# Mutations at the interface between a minibinder and a PcfJ domain-containing protein

Target, from a PcfJ domain-containing protein of Avibacterium endocarditidis: MVERSELWHRRLLEEQQRREDEIHQQQLLKSWDGYIPYYKIKEVEFTALTTGKALYEEGQRMRHCIFTYTERCHAGCYLVFSVKYAEKLGKEVKQHYSTLGLYRNKQNQQWQIEQHRGKSNQSVSQYLEYIAKQFCLVLNDSLCVNNQAKMN

Starting minibinder, 66 residues: SAEEEFKKLHREANQLMKRLDRMYEKLKKEKGGEDSEELEKIFEKIYKKLYIKFIIKFIAIFKKNQ

Here is the predicted structure of the unmutated complex.
Amino acid sequence: MVERSELWHRRLLEEQQRREDEIHQQQLLKSWDGYIPYYKIKEVEFTALTTGKALYEEGQRMRHCIFTYTERCHAGCYLVFSVKYAEKLGKEVKQHYSTLGLYRNKQNQQWQIEQHRGKSNQSVSQYLEYIAKQFCLVLNDSLCVNNQAKMN
Amino acid sequence: SAEEEFKKLHREANQLMKRLDRMYEKLKKEKGGEDSEELEKIFEKIYKKLYIKFIIKFIAIFKKNQ
């Protein structure tokens, strides 16, 4: 009796785990337009993360929860870029990684920076914040030009 | 509002991730400061379970406000 009760409890937990794995897999497979797949400003590189899998891998590497933005990205309301900065320290070059998140402001349709975080959600340097703002202007300028071309 | 619900849930997720990071570093320090494959695997499983739990909550908020 006790062993049968434990078996039935275990089966319930296994069914719950399968449902959670299915949701996880569905999120990994989602994709969206990144608009600019890659861009470089000076020594800073921006790479669009355009799938749930890419967000999951970024979150694992950076120890933050960017994967939870997958639905907003899929809906076209959010964008995420992986940011790589090659800092020169005398003869050495040190690589820094950060994650840039942007949201679409519904009032003016402009992309705006929501967050820019390093590993474990640490803040980034003022230099990286400045360069990310320049990238955001590039993104918005490229979308504005495309809209003007379509309007005749 | 949905935006306030998203912000609250993101804060909770980030706070929990920070606590896990501190716990990981504390356990690593107690073992002599070396990286451990076993410790990494345990925390990777914990992080995955947290992601899934928060993802389900975010999906619910998003669908409620469609």

The target site comprised a helical stretch from Q16 to Q27, a region of helices and loops from Y56 to C77, and strand and loop residues between K106 and N121. Every structure and binding outcome described here was computed rather than measured.

Each trial introduced mutations into the best binder so far, called the reference, and they were carried forward only where stated. The first reference was the starting design, which could not be placed reliably on the target.

## The face of binder helix 2

Trial 1 combined K48I and I59V, and the predicted result was poorer binding. One mutation removed a positive charge and the other shortened a hydrophobic side chain. Neither design had a dependable pose, so contacts could not explain the decline.

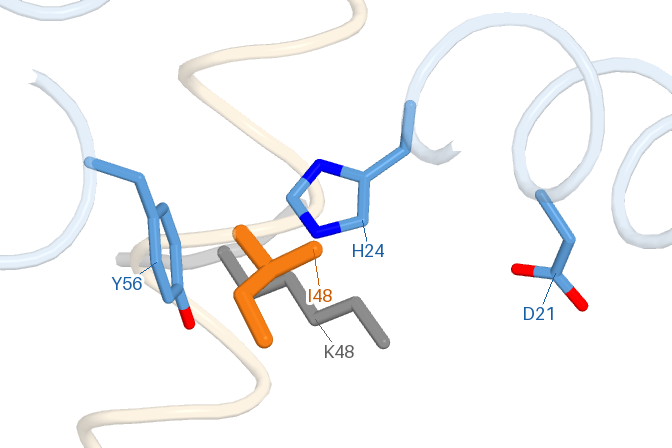
K48I near target D21, H24 and Y56, with the old side chain in gray, the new one in orange and target residues in blue. Here and below, any dashes link polar atoms that lie close in one sampled model; only those that persist from model to model count as bonds in the text.

In trial 2, there was reason to expect that K48V with F62R made binding neither stronger nor weaker. Helix 2 lost a positive charge at one position and gained one at another, and its placement remained uncertain.

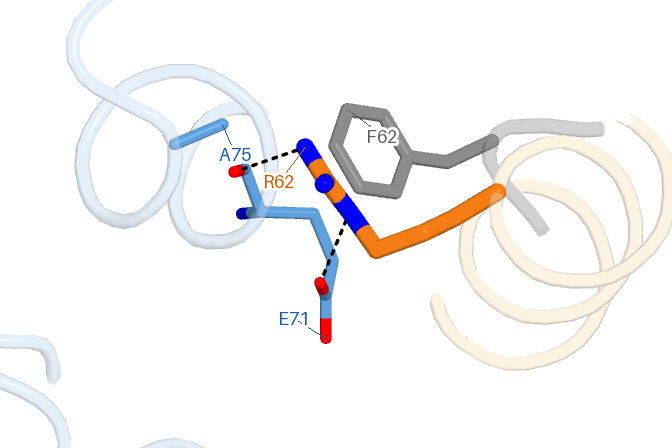
F62R with target E71 and A75.

Of the reference and the I55Y/I56M variant of trial 3, the better predicted binder was the reference. An aromatic ring and a flexible methionine replaced neighboring isoleucines, but no trustworthy pose emerged from which to infer a cause.

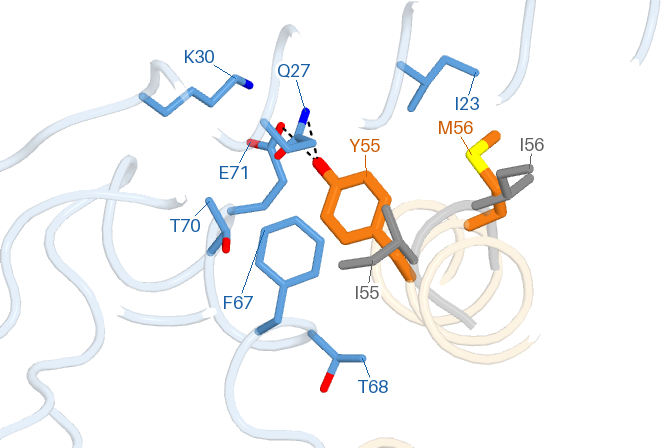
I55Y and I56M with target I23, Q27, F67 and T68.

Trial 4 paired H10I with I52N, and the computed verdict was poorer binding. Helix 1 gained a hydrophobic side chain while helix 2 lost one. The binding geometry was again unresolved, leaving the result unexplained.

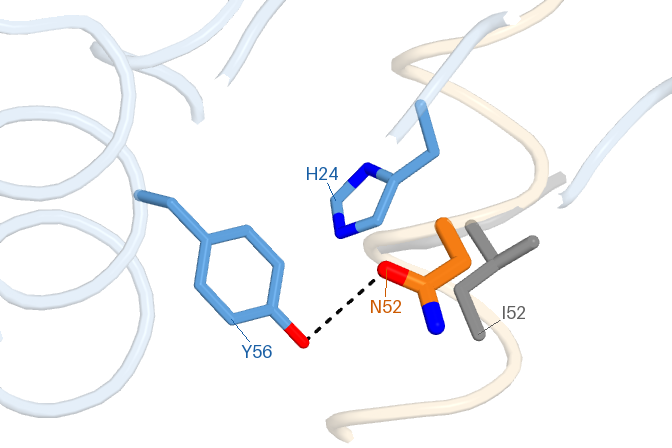
I52N with target H24 and Y56, the old binder superimposed on the new pose.

In trial 5, K49R with I55S was expected to strengthen binding, and the variant became the reference. The binder now adopted a well-defined pose. Its R49 lay against target Q17 and formed salt bridges with target E20 and D21, while its small S55 rested on target F67. Arginine's broad guanidinium group suits adjacent carboxylates, and serine may have relieved crowding, but their contributions could not be separated.

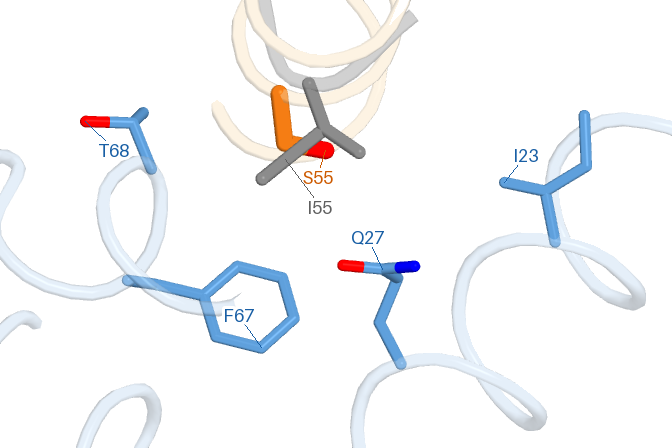
I55S with target I23, Q27, F67 and T68.

Trial 6 compared I56T/F58I with the reference, and the predictions favored the reference. Binder I56 had packed against target E20 and I23, which the smaller, polar threonine only grazed; position 58 kept its contact with target T68. Binder A13 gained contact with target C65, but binder R49 left target Q17 and binder Y51 lost a hydrogen bond to the backbone of target F67. Looser packing along helix 2 was a plausible cause.

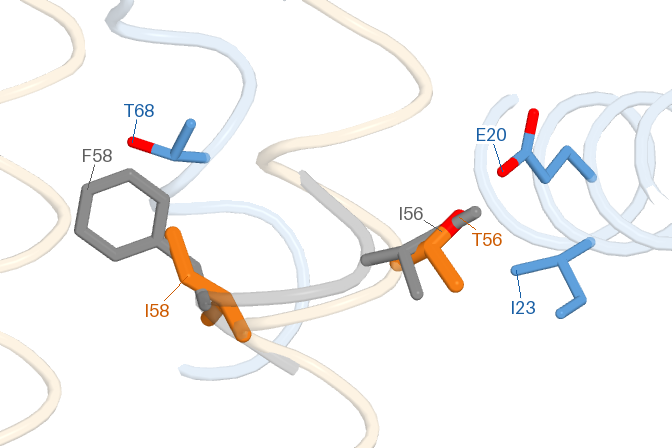
I56T and F58I with target E20, I23 and T68.

## Around target R72 and H24

Trial 7 introduced F6N and I52F, and the predicted result was far poorer binding. In the reference, binder F6 lay on target R72 and binder I52 on target E20 and H24. The variant could no longer be placed reliably. Removing a ring from the first site, crowding one into the second, or both may have been responsible.

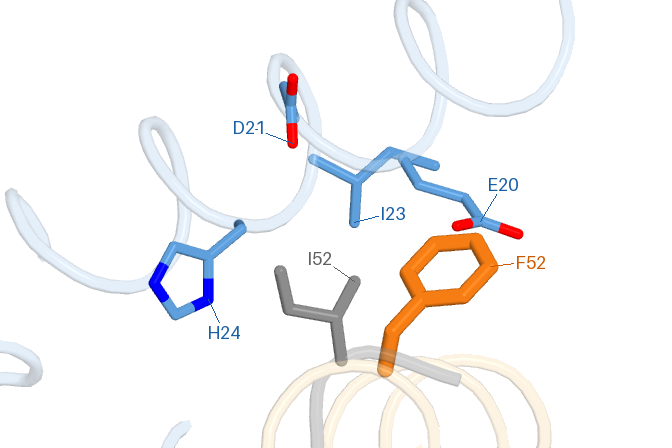
I52F with target E20, D21, I23 and H24.

In trial 8, there was reason to expect weaker binding from F6L with F62I. Binder F6 had covered target R72, and binder F62 had covered target E71, R72 and A75. Their aliphatic replacements made only marginal contact and did not reach target A75. This suggested that the patch preferred broad rings, which can lie along the long side chains of arginine and glutamate.

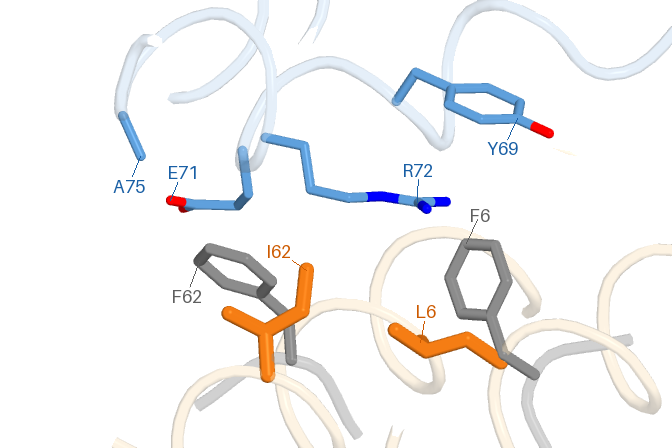
F62I and F6L with target Y69, E71, R72 and A75.

Between the reference and the Y47R/F62W variant of trial 9, the better modelled binder was the variant, which became the reference. Binder W62 kept the contacts with target E71, R72 and A75 while offering a larger ring. Binder R47 lay against target R63, which the tyrosine had scarcely reached, although this brought like charges together. Added contact surface at either position may have outweighed that repulsion.

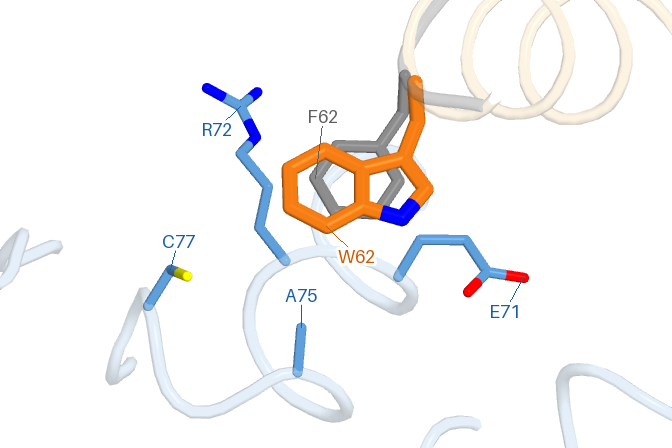
F62W with target E71, R72, A75 and C77.

## Target Y56 to F67 and the flanking patches

Trial 10 combined N14Q and Y51F. The computed verdict was far better binding, and both mutations were carried forward. Binder N14 had hydrogen-bonded to target N121; the longer glutamine packed against target H64, C65 and N121 and bonded to the backbone of target C65. Binder F51 gave up the tyrosine's hydrogen bonds to the backbone of target G59 and H64 but stayed in the same pocket, exchanging contact with target F67 for target Q60.

Elsewhere, target R63 gained packing from binder M17 and a salt bridge from binder E40, and binder E44 formed a backbone hydrogen bond with target Q60. The pair seemed to seat both helices more closely.

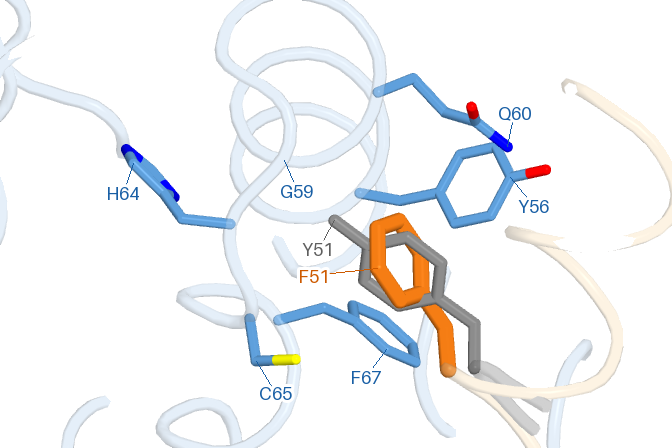
Y51F with target Y56, G59, Q60, H64, C65 and F67.

In trial 11, K45R with W62M was expected to leave binding about the same. Neither side chain at binder position 45 engaged the target steadily. Binder M62 kept contact with target E71 but not R72 or A75, and binder F51 replaced S55 against target F67. A ring at position 62 thus appeared dispensable in this background.

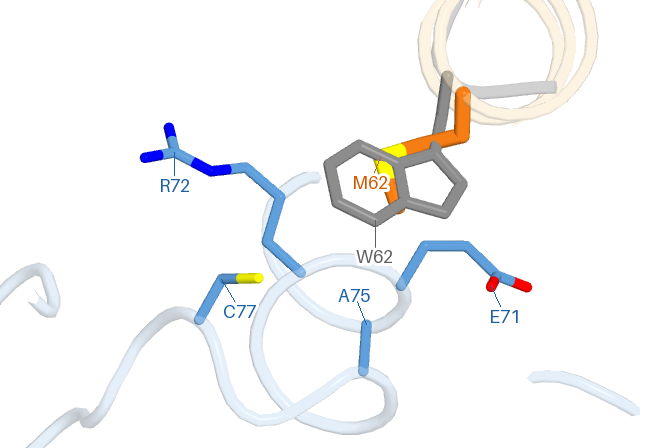
W62M with target E71, R72, A75 and C77.

Of the reference and the K45R/K48I variant of trial 12, the reference was by far the better predicted binder. Binder K48 had lain against target Y56, which the shorter, branched isoleucine only brushed. Binder M17 and E40 lost hold of target R63, and binder D21 lost its hydrogen bond to target S120. Because R45 again made no lasting contact and had been tolerated in trial 11, K48I was the likelier cause.

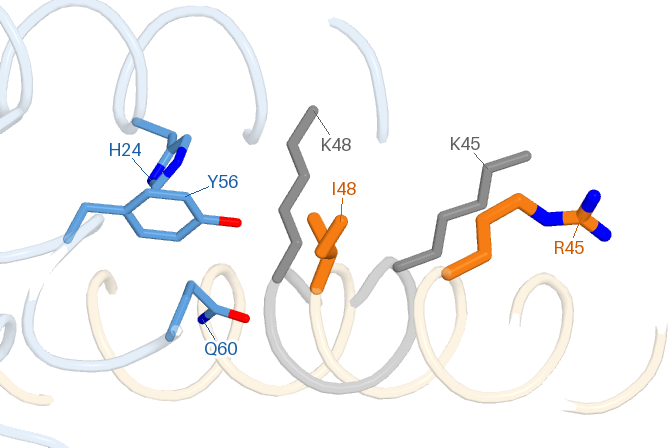
K48I and K45R with target H24, Y56 and Q60.

Trial 13 paired M17Q with I52R, and the predicted result was much poorer binding. Binder M17 had rested on target R63 and C65, and binder I52 on target E20 and H24. With polar replacements, no reliable pose remained. Nonpolar packing probably mattered at one or both positions, even though target E20 offered arginine an opposite charge.

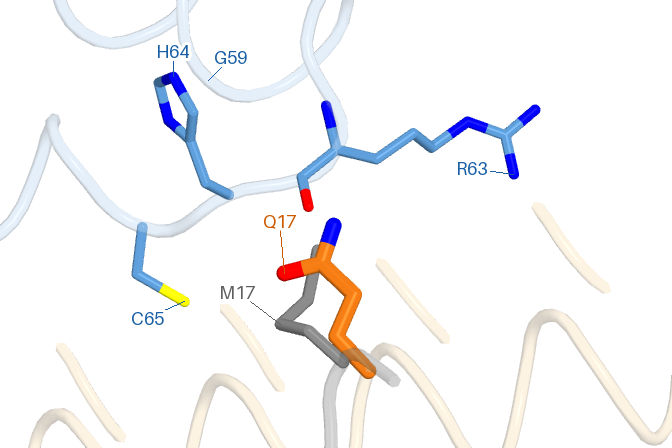
M17Q with target G59, R63, H64 and C65.

In trial 14, there was reason to expect that Y24N with E44R made binding far weaker. Binder position 24 lost its light contact with target R63, and position 44 its backbone hydrogen bond with target Q60. As in trial 12, binder M17 and E40 disengaged from target R63, and binder D21 from target S120. That shared loss suggested an important network, without showing which mutation disturbed it.

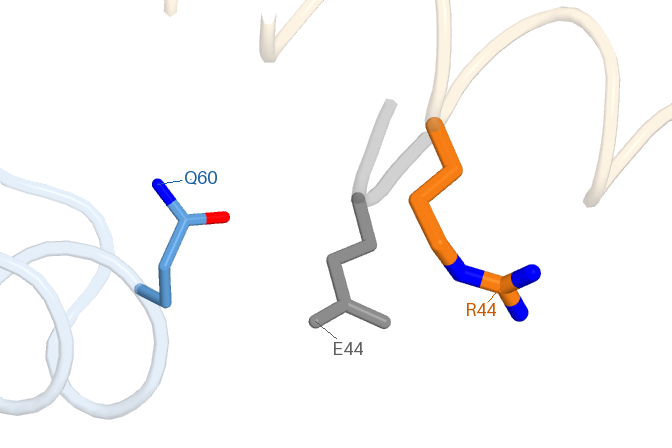
E44R with target Q60.

Trial 15 set R47Q/R49K against the reference, and the predictions strongly favored the reference. Binder R47 had hydrogen-bonded to target Q60 and packed against target R63, whereas glutamine only skimmed them. Binder K49 kept the positive charge but not the salt bridges to target E20 and D21. Binder E44 also lost its bond to target Q60, and new contacts from binder H10 and F51 to target T68 and F67, respectively, did not compensate. Arginine's reach and hydrogen-bonding geometry may have mattered at either site.

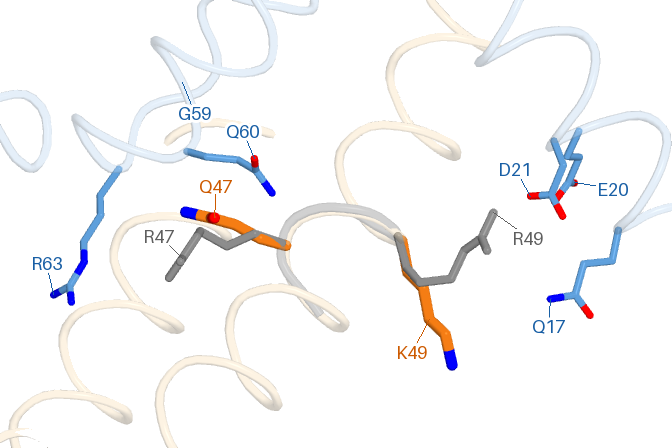
R47Q and R49K with target Q17, E20, D21, Q60 and R63.

Trial 16 introduced A13M and F51Y, and the computed verdict was poorer binding. Binder M13 extended the alanine's contact with target C65 to target T68. The restored tyrosine bonded to the backbone of target H64 but no longer packed against target G59 or Q60. Helix 1 contacts shifted toward target T68 and N121 at the expense of target Y69, R63 and S120. Like trial 10, this was consistent with a preference for phenylalanine at position 51, though neither trial isolated it.

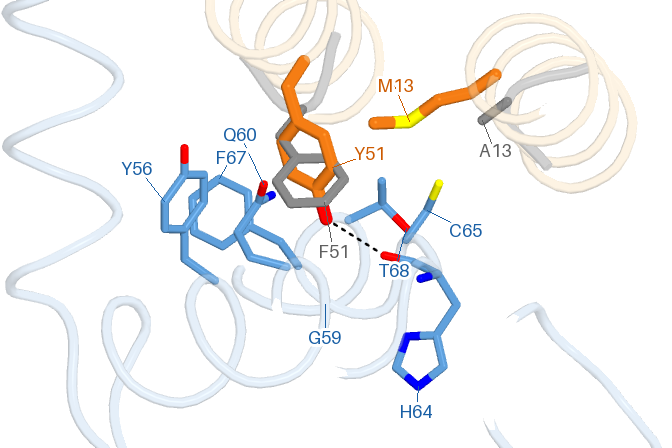
F51Y and A13M with target Y56, G59, Q60, H64, C65 and T68.

## Polar contacts around target Y69 and Q60

In trial 17, H10D with F58I was expected to strengthen binding, and the variant became the reference. Binder D10 kept the histidine's packing against target Y69, hydrogen-bonded to it and formed a salt bridge with target R72, despite the nearby negative charge of target E114. Binder I58 largely gave up the phenylalanine's contact with target T68. Binder Q14 gained a hydrogen bond to target Q115, and binder F51 took over from S55 against target F67. The aspartate's new polar contacts seemed the likelier source of the gain.

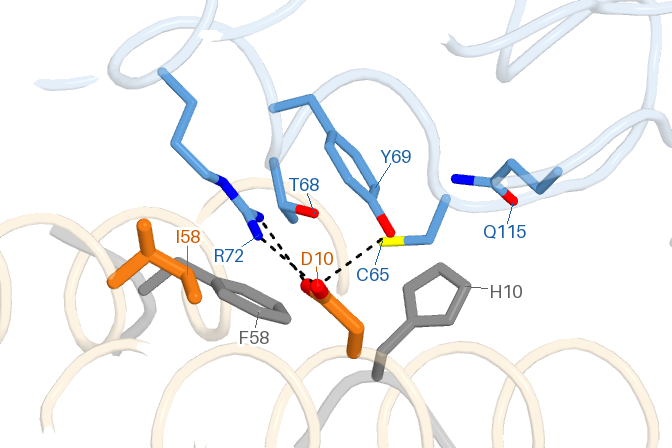
H10D and F58I with target T68, Y69, R72 and Q115.

Between the reference and the E3L/R47A variant of trial 18, the reference was much the better modelled binder. Leucine removed the salt bridge from binder E3 to target K106. Alanine could not reproduce the arginine's hydrogen bond to target Q60 or its packing against target R63, and binder Q14 lost its bond to target Q115. As in trial 15, any relief of charge repulsion was apparently outweighed by lost contacts.

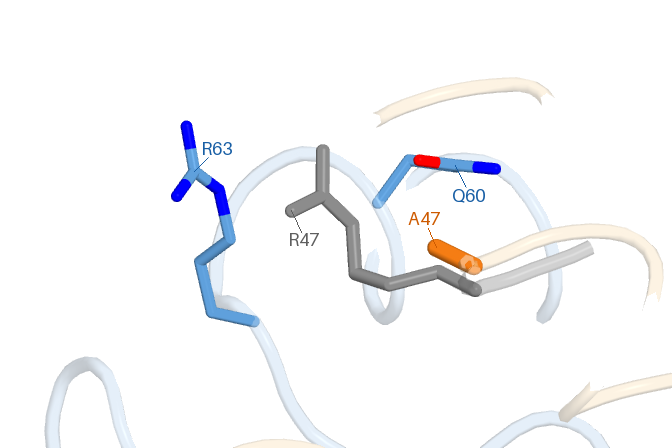
R47A with target Q60 and R63.

Trial 19 combined E44R and I52V, and predicted binding was essentially unaffected. Binder R44 preserved the packing and backbone hydrogen bond with target Q60 and added a salt bridge to target E57. Binder V52 still rested on target E20 and H24. Binder D10 was no longer close to target E114, while binder Q14 lost its bond to target Q115. The tolerance of E44R here pointed toward Y24N as the cause in trial 14, although the backgrounds differed.

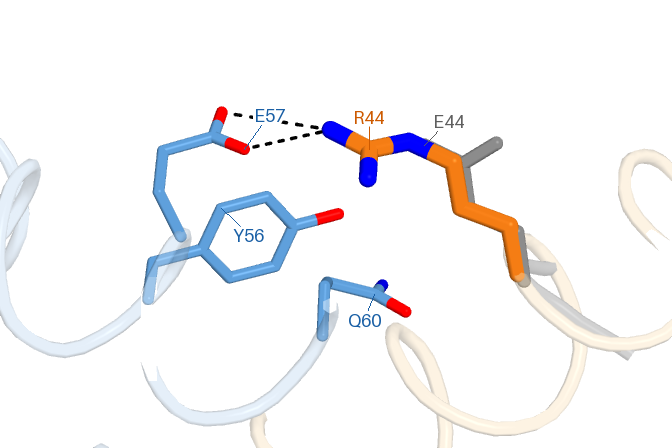
E44R with target Y56, E57 and Q60.

## The whole interface

The best design overall came from trial 17 and was predicted to bind far better than the start, with a well-defined interface. It carried H10D, N14Q, Y47R, K49R, Y51F, I55S, F58I and F62W.

Final sequence: SAEEEFKKLDREAQQLMKRLDRMYEKLKKEKGGEDSEELEKIFEKIRKRLFIKFSIKIIAIWKKNQ

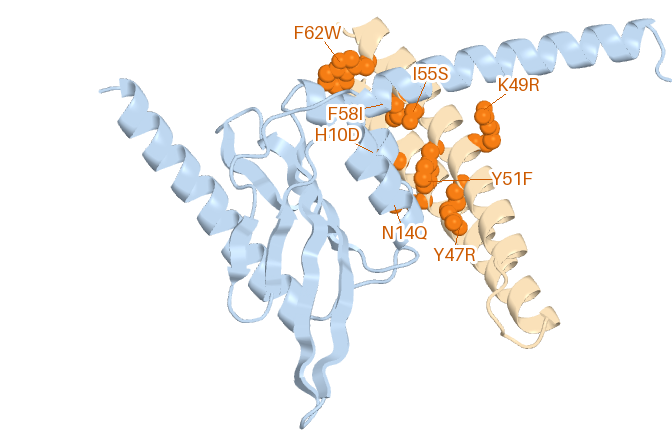
The final complex, with the target in pale blue, the binder in pale orange and side chains that differ from the start as orange spheres.

Because mutations came in pairs, preferences at single positions remained inferences. On binder helix 2, the predictions favored arginine at 49 facing target E20 and D21, arginine at 47 against target Q60 and R63, and phenylalanine at 51 in the pocket beside target G59 and C65. Around these, they favored lysine at 48 along target Y56, a small residue at 55, isoleucine or valine at 52 and isoleucine at 56. Position 62 accepted tryptophan or methionine.

On binder helix 1, they favored acidic residues at 3 and 10 facing target K106 and R72, an aromatic ring at 6 and glutamine at 14. They also favored keeping binder M17, D21 and Y24, with E40 from helix 2, gathered around target R63. Designs were disfavored when they shortened the arginines at 47 and 49, placed aromatic or polar side chains at 52, or loosened the network around target R63 and S120.